# A minibinder and a PIN domain, side chain by side chain

We begin with a helical minibinder of 93 residues, set against a PIN-domain nucleic acid-binding protein from Thermoprotei.

Target sequence, possibly one domain of the protein: MRVVVDASVVVKWAVPEPYSQEARKLRNDHLLGRVKAVAPPCLWLEVASALREYVIRGVLPNDKALTAAELLYQTEVEIEEVDPRQVLATALKHGVTTYDAAYVYLAEKHNTLLYTADEKLLKHPKARHIKDY

Starting design: SNASRPVVVFYAELVIDALKTGDKALITKAFKEFIKALGEAGDDAPDNLEDVVELLKERVPEGIYRALRNGLEMFVAFGTNAPEEALESILEN

Co-folded model of the target and the binder:
Amino acid sequence: MRVVVDASVVVKWAVPEPYSQEARKLRNDHLLGRVKAVAPPCLWLEVASALREYVIRGVLPNDKALTAAELLYQTEVEIEEVDPRQVLATALKHGVTTYDAAYVYLAEKHNTLLYTADEKLLKHPKARHIKDY
Amino acid sequence: SNASRPVVVFYAELVIDALKTGDKALITKAFKEFIKALGEAGDDAPDNLEDVVELLKERVPEGIYRALRNGLEMFVAFGTNAPEEALESILEN
Repeated sequence: MRVVVDASVVVKWAVPEPYSQEARKLRNDHLLGRVKAVAPPCLWLEVASALREYVIRGVLPNDKALTAAELLYQTEVEIEEVDPRQVLATALKHGVTTYDAAYVYLAEKHNTLLYTADEKLLKHPKARHIKDY
Repeated sequence: SNASRPVVVFYAELVIDALKTGDKALITKAFKEFIKALGEAGDDAPDNLEDVVELLKERVPEGIYRALRNGLEMFVAFGTNAPEEALESILEN
């Protein structure tokens, strides 16, 4: 079974935050092959941006943020290319940003759920808050 | 030399053997002793983890290997309970 994940979920796999236990359960299900975590290519830049913010805030040292990024990449979330024209159509249809639409598009394409901790995305019928995993 | 290595490897082998039994209580007990030994290795923990990862690679199913490796690497790097969560997921049925 495929599930779509966004950066708000993936960062919780390495950095303790609210709902990290639920997020890490999804990570482990993915690693065990019980689900297949899928995301658009922008995932890893969004994860890197989030880790950079933790460094700026003094939450993580530089070397720990680099180690976290490496370990998150090693989970091998399946990166699926998306047609920017179809992502634009999805963004206009649902009134979301194009970056958010990439995740929504994949969830619709695979007829599956998008797990997120971003409450703005929860308006979409395929979106579920990671706390419910 | 790395005096913690034989102890860490011993408990890693106990975990592998316990996994083969399917006995959740035995697996959990062996795993707790293993994590304790790995954590007590201090600065040697990364090198000991490398030996453990090599030991696991061909002796447990691929999914179990990936989940344990990731959890153990998170533990050594960050001191989290990621290995215990990985084990909980492995034992969930």

Every structure and binding effect here is computed; nothing has been measured.

The binder leans on the target with helices 4 and 5. From helix 4, Arg66, Ala67 and Asn70 cover target Leu31 and Leu32, while Glu73, Met74 and Phe78 lie along the target helix running from Lys64 to Leu71. Helix 5 rests Ile90 on target Leu32 and adds salt bridges, from Glu85 to target Arg24 and from Glu92 to target Lys25.

All mutations are in the binder, and each variant is built on the best design so far and compared with it.

## Helix 4 and the charged rim

The first variant has threonine in place of Val7, which has no lasting target contact, and lysine in place of Glu73, which rests against target Leu71. The predicted effect is positive, and both mutations are carried forward. Thr7 stays off the target and Lys73 meets the same leucine, so the contacts do not explain the gain.

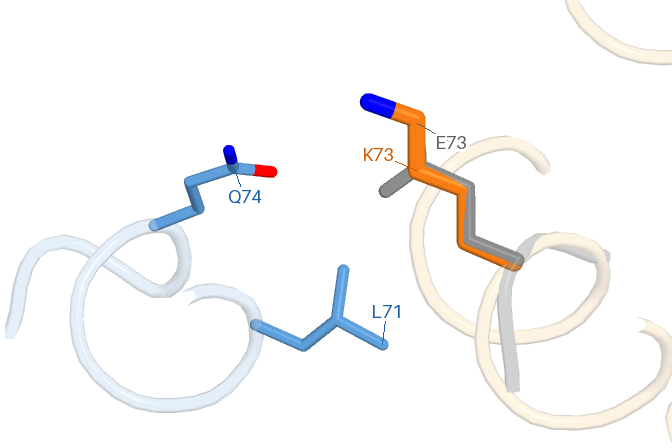
Lysine in place of Glu73 near target Leu71 and Gln74, with the old side chain gray, the new one orange and target residues blue. Throughout, dashed lines are the polar contacts of just the one model drawn; the discussion ignores those that don't recur across predictions.

Next come valine in place of Arg66 and lysine in place of Glu85. Arg66 lies against target Leu31 and hydrogen-bonds to its backbone, while Glu85 pairs with target Arg24. By the model, this variant is far less likely to bind. It finds no reliable placement, plausibly because valine's side chain cannot hydrogen-bond and lysine brings positive charge toward an arginine.

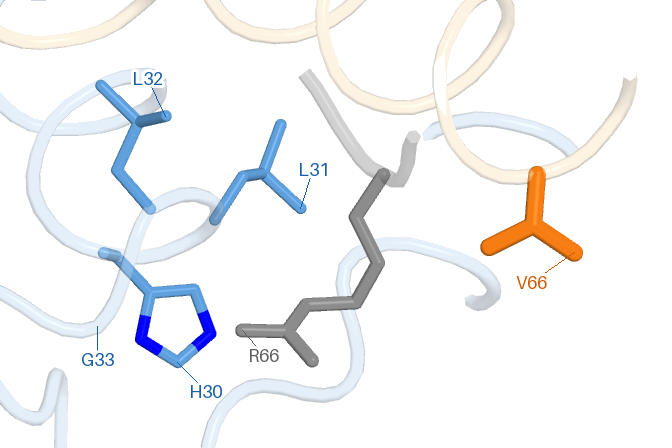
Valine in place of Arg66, laid onto the earlier design's pose beside target His30, Leu31, Leu32 and Gly33.

Now take asparagine in place of Phe78, with aspartate in place of Asn81. The ring covers target Lys64, Thr67 and Ala68, and Asn81, in a loop, grazes target Arg24. The pair is expected to hurt. Asp81 gains a salt bridge to that arginine, but Asn78 scarcely reaches the target, suggesting that lost packing outweighs the new charge pair.

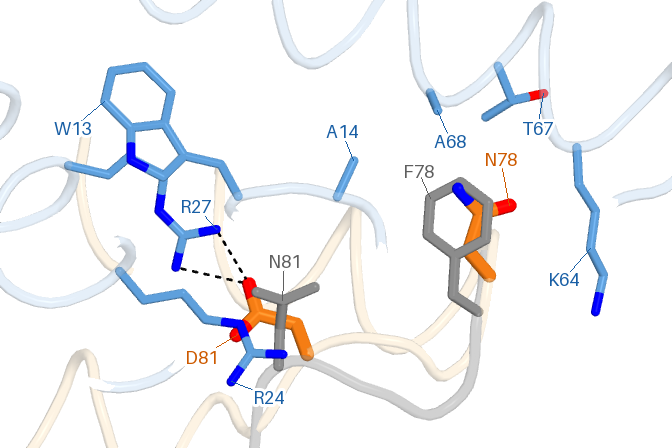
Asparagine in place of Phe78 and aspartate in place of Asn81, with target Arg24, Lys64, Thr67 and Ala68.

Another variant puts aspartate in place of Arg66, the partner of target Leu31, and alanine in place of Arg69, which brushes target Gln74. The predicted effect is strongly negative, and no convincing complex forms. Both replacements of Arg66 fare badly, which suggests that its reach and hydrogen bond matter, although neither comes alone.

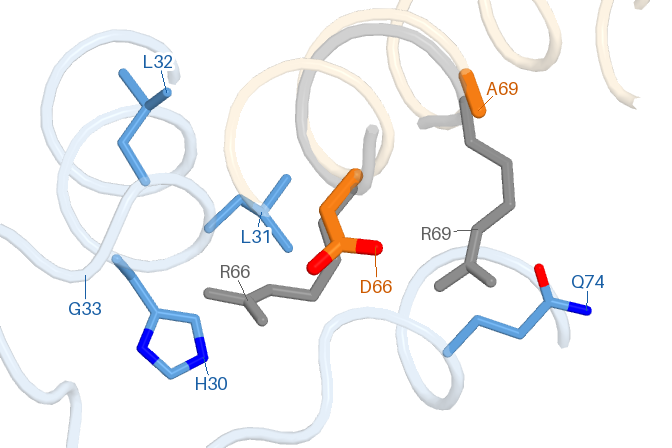
Aspartate in place of Arg66 and alanine in place of Arg69, with target Leu31, Leu32 and Gln74.

What about glutamine in place of Ala82, a helix 5 residue with no steady hold on the target? This mutation is expected to hurt a great deal. The model cannot place the binder with confidence, leaving no contacts to tell us why.

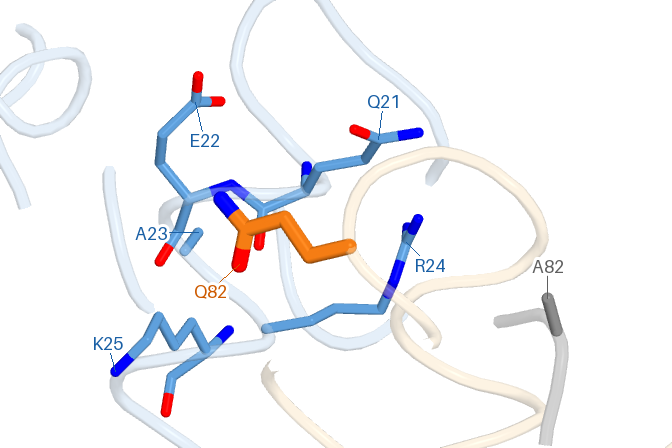
Glutamine in place of Ala82, laid onto the earlier design's pose near target Gln21 through Lys25.

Lysine in place of Arg5 changes a helix 1 residue that does not engage the target. Predicted binding is about the same, and we keep arginine. Lysine also stays clear of the interface and preserves the charge, which probably explains the indifference.

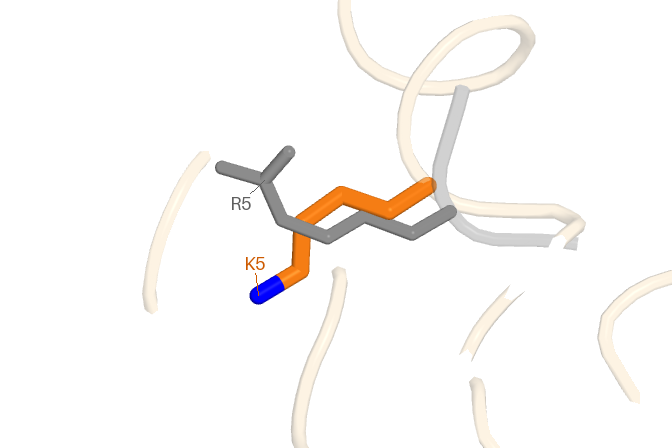
Lysine in place of Arg5, with no target residue near enough to draw.

## Around target Ala14 and Leu71

Here we have lysine in place of Met74, which nestles against target Ala14 and Leu71, and alanine in place of Ser89, whose backbone hydrogen-bonds to target Arg34. Binding becomes much less likely, by the model, with no dependable pose. Alanine can still make a backbone bond, so the likelier cause is lysine's charge on a nonpolar patch.

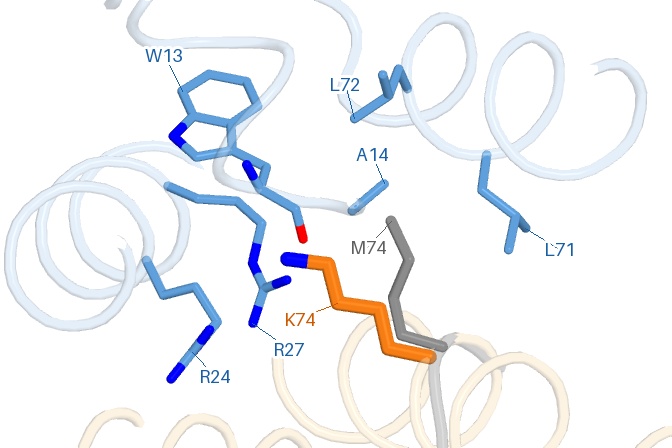
Lysine in place of Met74, laid onto the earlier design's pose among target Trp13, Ala14, Leu71 and Leu72.

Consider tyrosine in place of Gly63, which skims target Leu31 and Leu32, with isoleucine in place of Lys73, which leans on target Leu71. The predicted effect is large and negative. The binder's position becomes uncertain. Tyrosine may be too bulky here, or the branched isoleucine may suit the helix poorly.

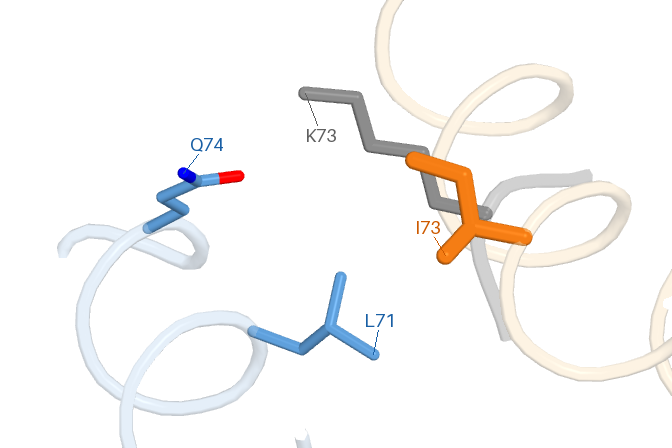
Isoleucine in place of Lys73, beside target Leu71 and Gln74.

Then we have glutamine in place of Asn70 and tryptophan in place of Met74. Asn70 hydrogen-bonds to target Arg27 and touches target Leu31, while Met74 sits on target Ala14 and Leu71. Together they are expected to help, and this becomes the best design so far.

Trp74 keeps methionine's partners and also reaches target Ala68 and Leu72. Gln70 stays on target Leu31 but now hydrogen-bonds to the backbone of target Leu71. Elsewhere, binder Ile90 loses its packing against target Leu32. The broad indole ring probably fills the nonpolar patch better, though we cannot divide the credit between the mutations.

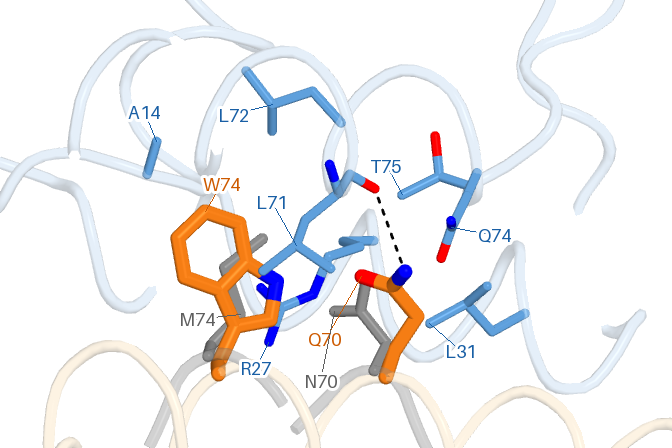
Tryptophan in place of Met74 and glutamine in place of Asn70, with target Ala14, Arg27, Leu31, Leu71 and Leu72.

## Along the faces of helices 4 and 5

On that design we put methionine in place of Arg69, which lightly touches target Gln74, and glutamine in place of Ala77, whose backbone hydrogen-bonds to target Lys64. The model makes this variant far less likely to bind and offers no trustworthy pose. With the backbone so close to the target, position 77 may lack room for glutamine.

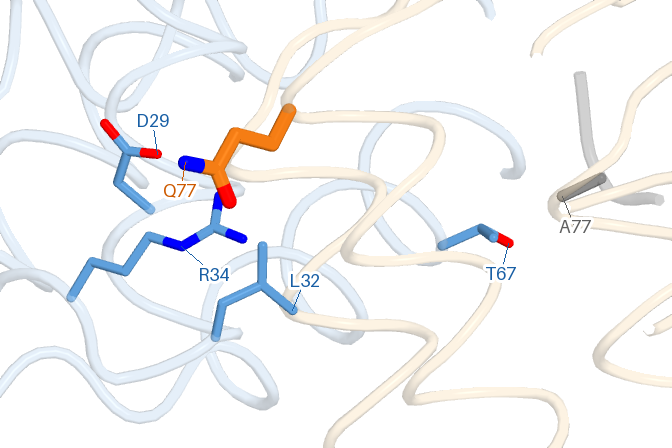
Glutamine in place of Ala77, laid onto the earlier design's pose, with target Asp29, Leu32, Arg34 and Thr67.

The next pair is glutamine in place of Ala67, which sits against target Leu32, and proline in place of Ala86, which just reaches target Asn28. These mutations are expected to hurt badly. No clear binding mode emerges. Glutamine could crowd the leucine, and proline, lacking a backbone amide hydrogen, could disturb helix 5.

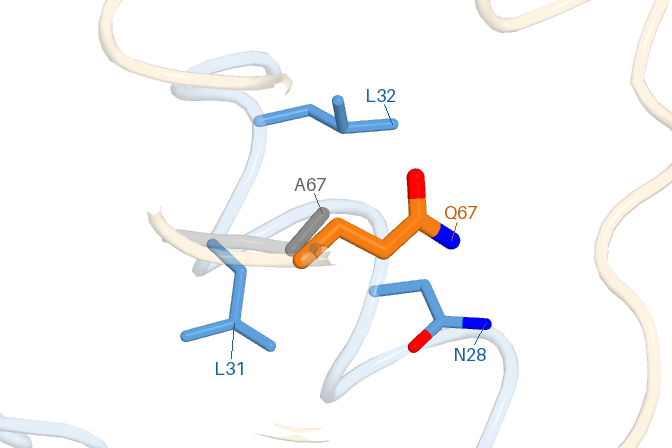
Glutamine in place of Ala67, near target Asn28, Leu31 and Leu32.

Isoleucine in place of Phe78 changes only the residue covering target Lys64, Thr67 and Ala68. Its predicted effect is negative. Ile78 still meets the lysine and threonine but loses target Ala68. Like asparagine, it seems to lack the ring's reach, so being hydrophobic is apparently not enough.

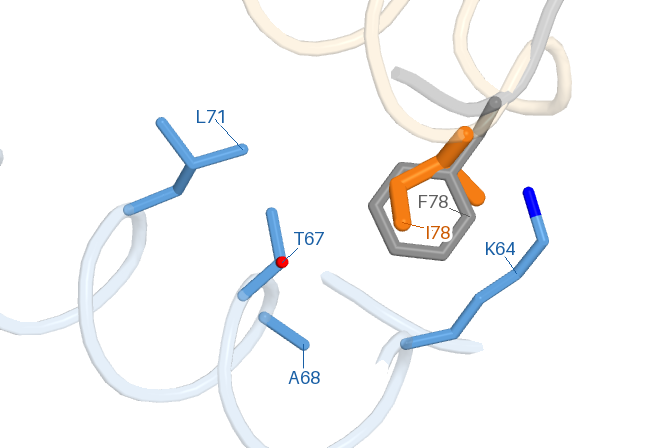
Isoleucine in place of Phe78, with target Lys64, Thr67, Ala68 and Leu71.

We return to glutamine in place of Ala82, where the alanine now grazes target Arg27. The predicted effect is positive, and the mutation joins the best design so far. Gln82 hydrogen-bonds to target Arg27 and the backbone of target Trp13, and lies along target Arg24. Binder Glu85 gives up its packing on that arginine, while binder Ile90 regains target Leu32.

Glutamine's amide can both donate and accept hydrogen bonds, which suits these partners. Yet the same mutation is predicted to hurt greatly in the earlier design. The backgrounds differ only at positions 70 and 74, so those changes presumably make the site usable, perhaps by freeing target Arg27 from binder Asn70.

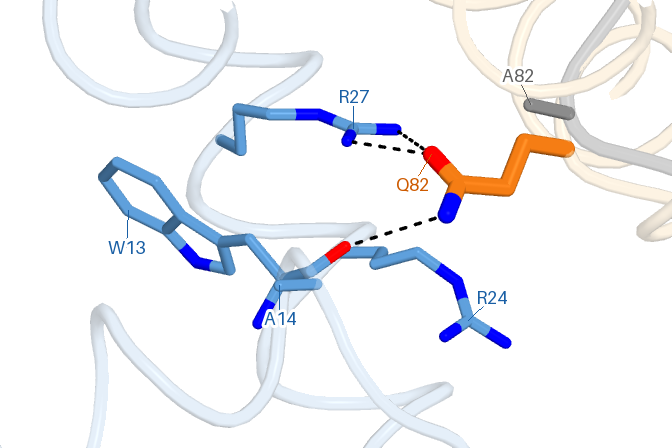
Glutamine in place of Ala82, among target Trp13, Ala14, Arg24 and Arg27.

## The edge at target Leu32

Now try glutamate in place of Lys57, which is off the interface, and leucine in place of Ile90, which presses on target Leu32. A large negative effect is predicted. Leu90 only brushes target Leu32 and Arg34, Glu57 makes no lasting contact, and binder Lys73 loses a hydrogen bond to target Gln74. Leucine's shape may fit less well, though the charge reversal could also contribute.

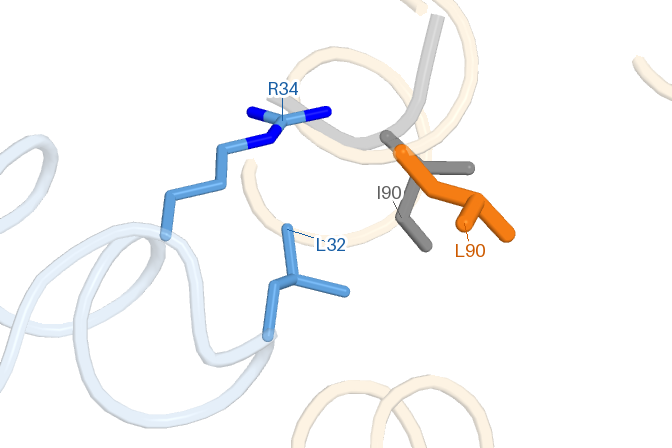
Leucine in place of Ile90, beside target Leu32 and Arg34.

Glutamate in place of Lys36, also off the interface, comes with threonine in place of Ile64, which skims target Leu32. By the model, binding is about as likely as before, and neither is kept. The new residues engage the target as little as the old, which probably accounts for the tolerance.

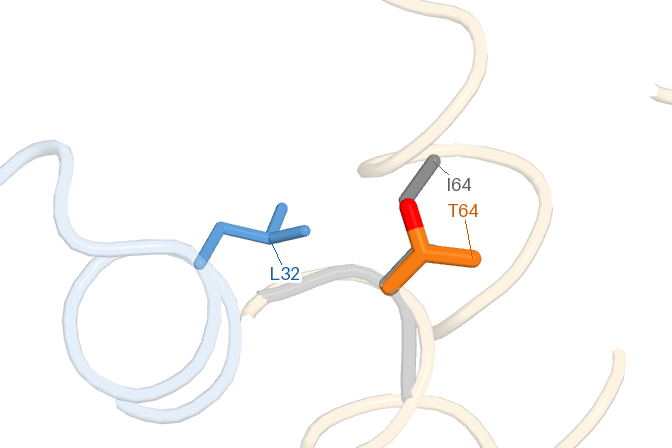
Threonine in place of Ile64, near target Leu32.

Take tyrosine in place of Asn48, which has no stable target contact, together with leucine in place of Ile90, the partner of target Leu32. This combination is expected to hurt. Tyr48 stays off the target, and Leu90 makes a backbone hydrogen bond to target Arg34 without isoleucine's packing. Both Leu90 variants lose ground, which points to side-chain shape, although neither isolates it.

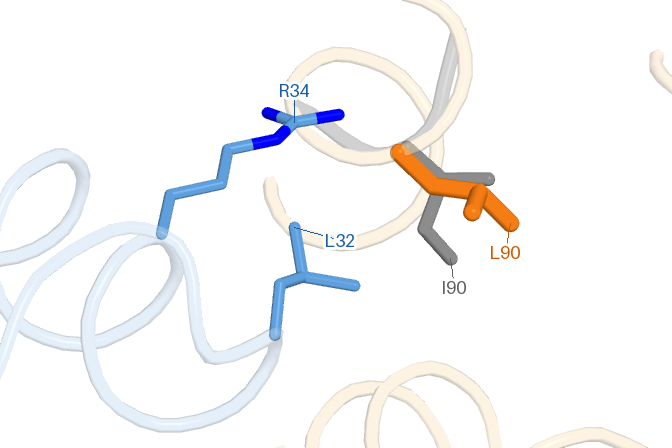
Leucine in place of Ile90, with target Leu32 and Arg34.

## The whole interface

The best design overall carries Thr7, Gln70, Lys73, Trp74 and Gln82. Its interface is modelled with confidence, and it is predicted to be far more likely to bind than the starting design.

Final sequence: SNASRPTVVFYAELVIDALKTGDKALITKAFKEFIKALGEAGDDAPDNLEDVVELLKERVPEGIYRALRQGLKWFVAFGTNQPEEALESILEN

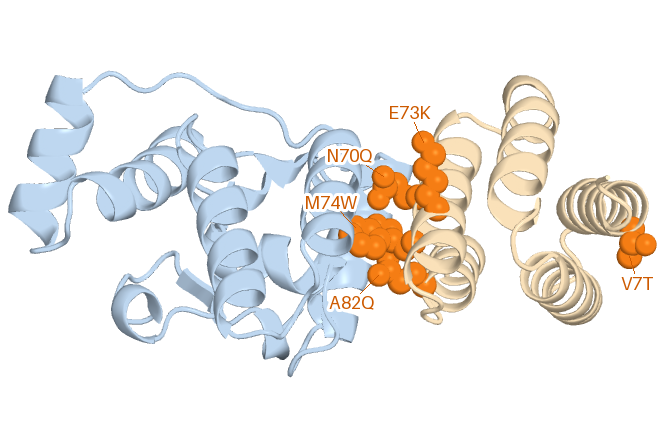
The final complex, with the target pale blue, the binder pale orange and side chains that differ from the start as orange spheres.

So what does this target want? The predictions favor large aromatic side chains on helix 4: tryptophan at 74 against target Ala14, Ala68, Leu71 and Leu72, and phenylalanine at 78 across target Lys64, Thr67 and Ala68. Over target Leu31 and Leu32, they favor keeping binder Arg66, Ala67 and Ile90.

Around these, they favor long polar side chains: glutamine at 70, lysine at 73 and, once Gln70 and Trp74 are present, glutamine at 82. Binder Glu85 and Glu92 keep their salt bridges to target Arg24 and Lys25.

The predictions argue against smaller side chains at 78. Less certainly, because those mutations come in pairs, they also discourage replacing Arg66, positive charge at 74 or 85, bulk at 63, 67 or 77, proline at 86 and leucine at 90.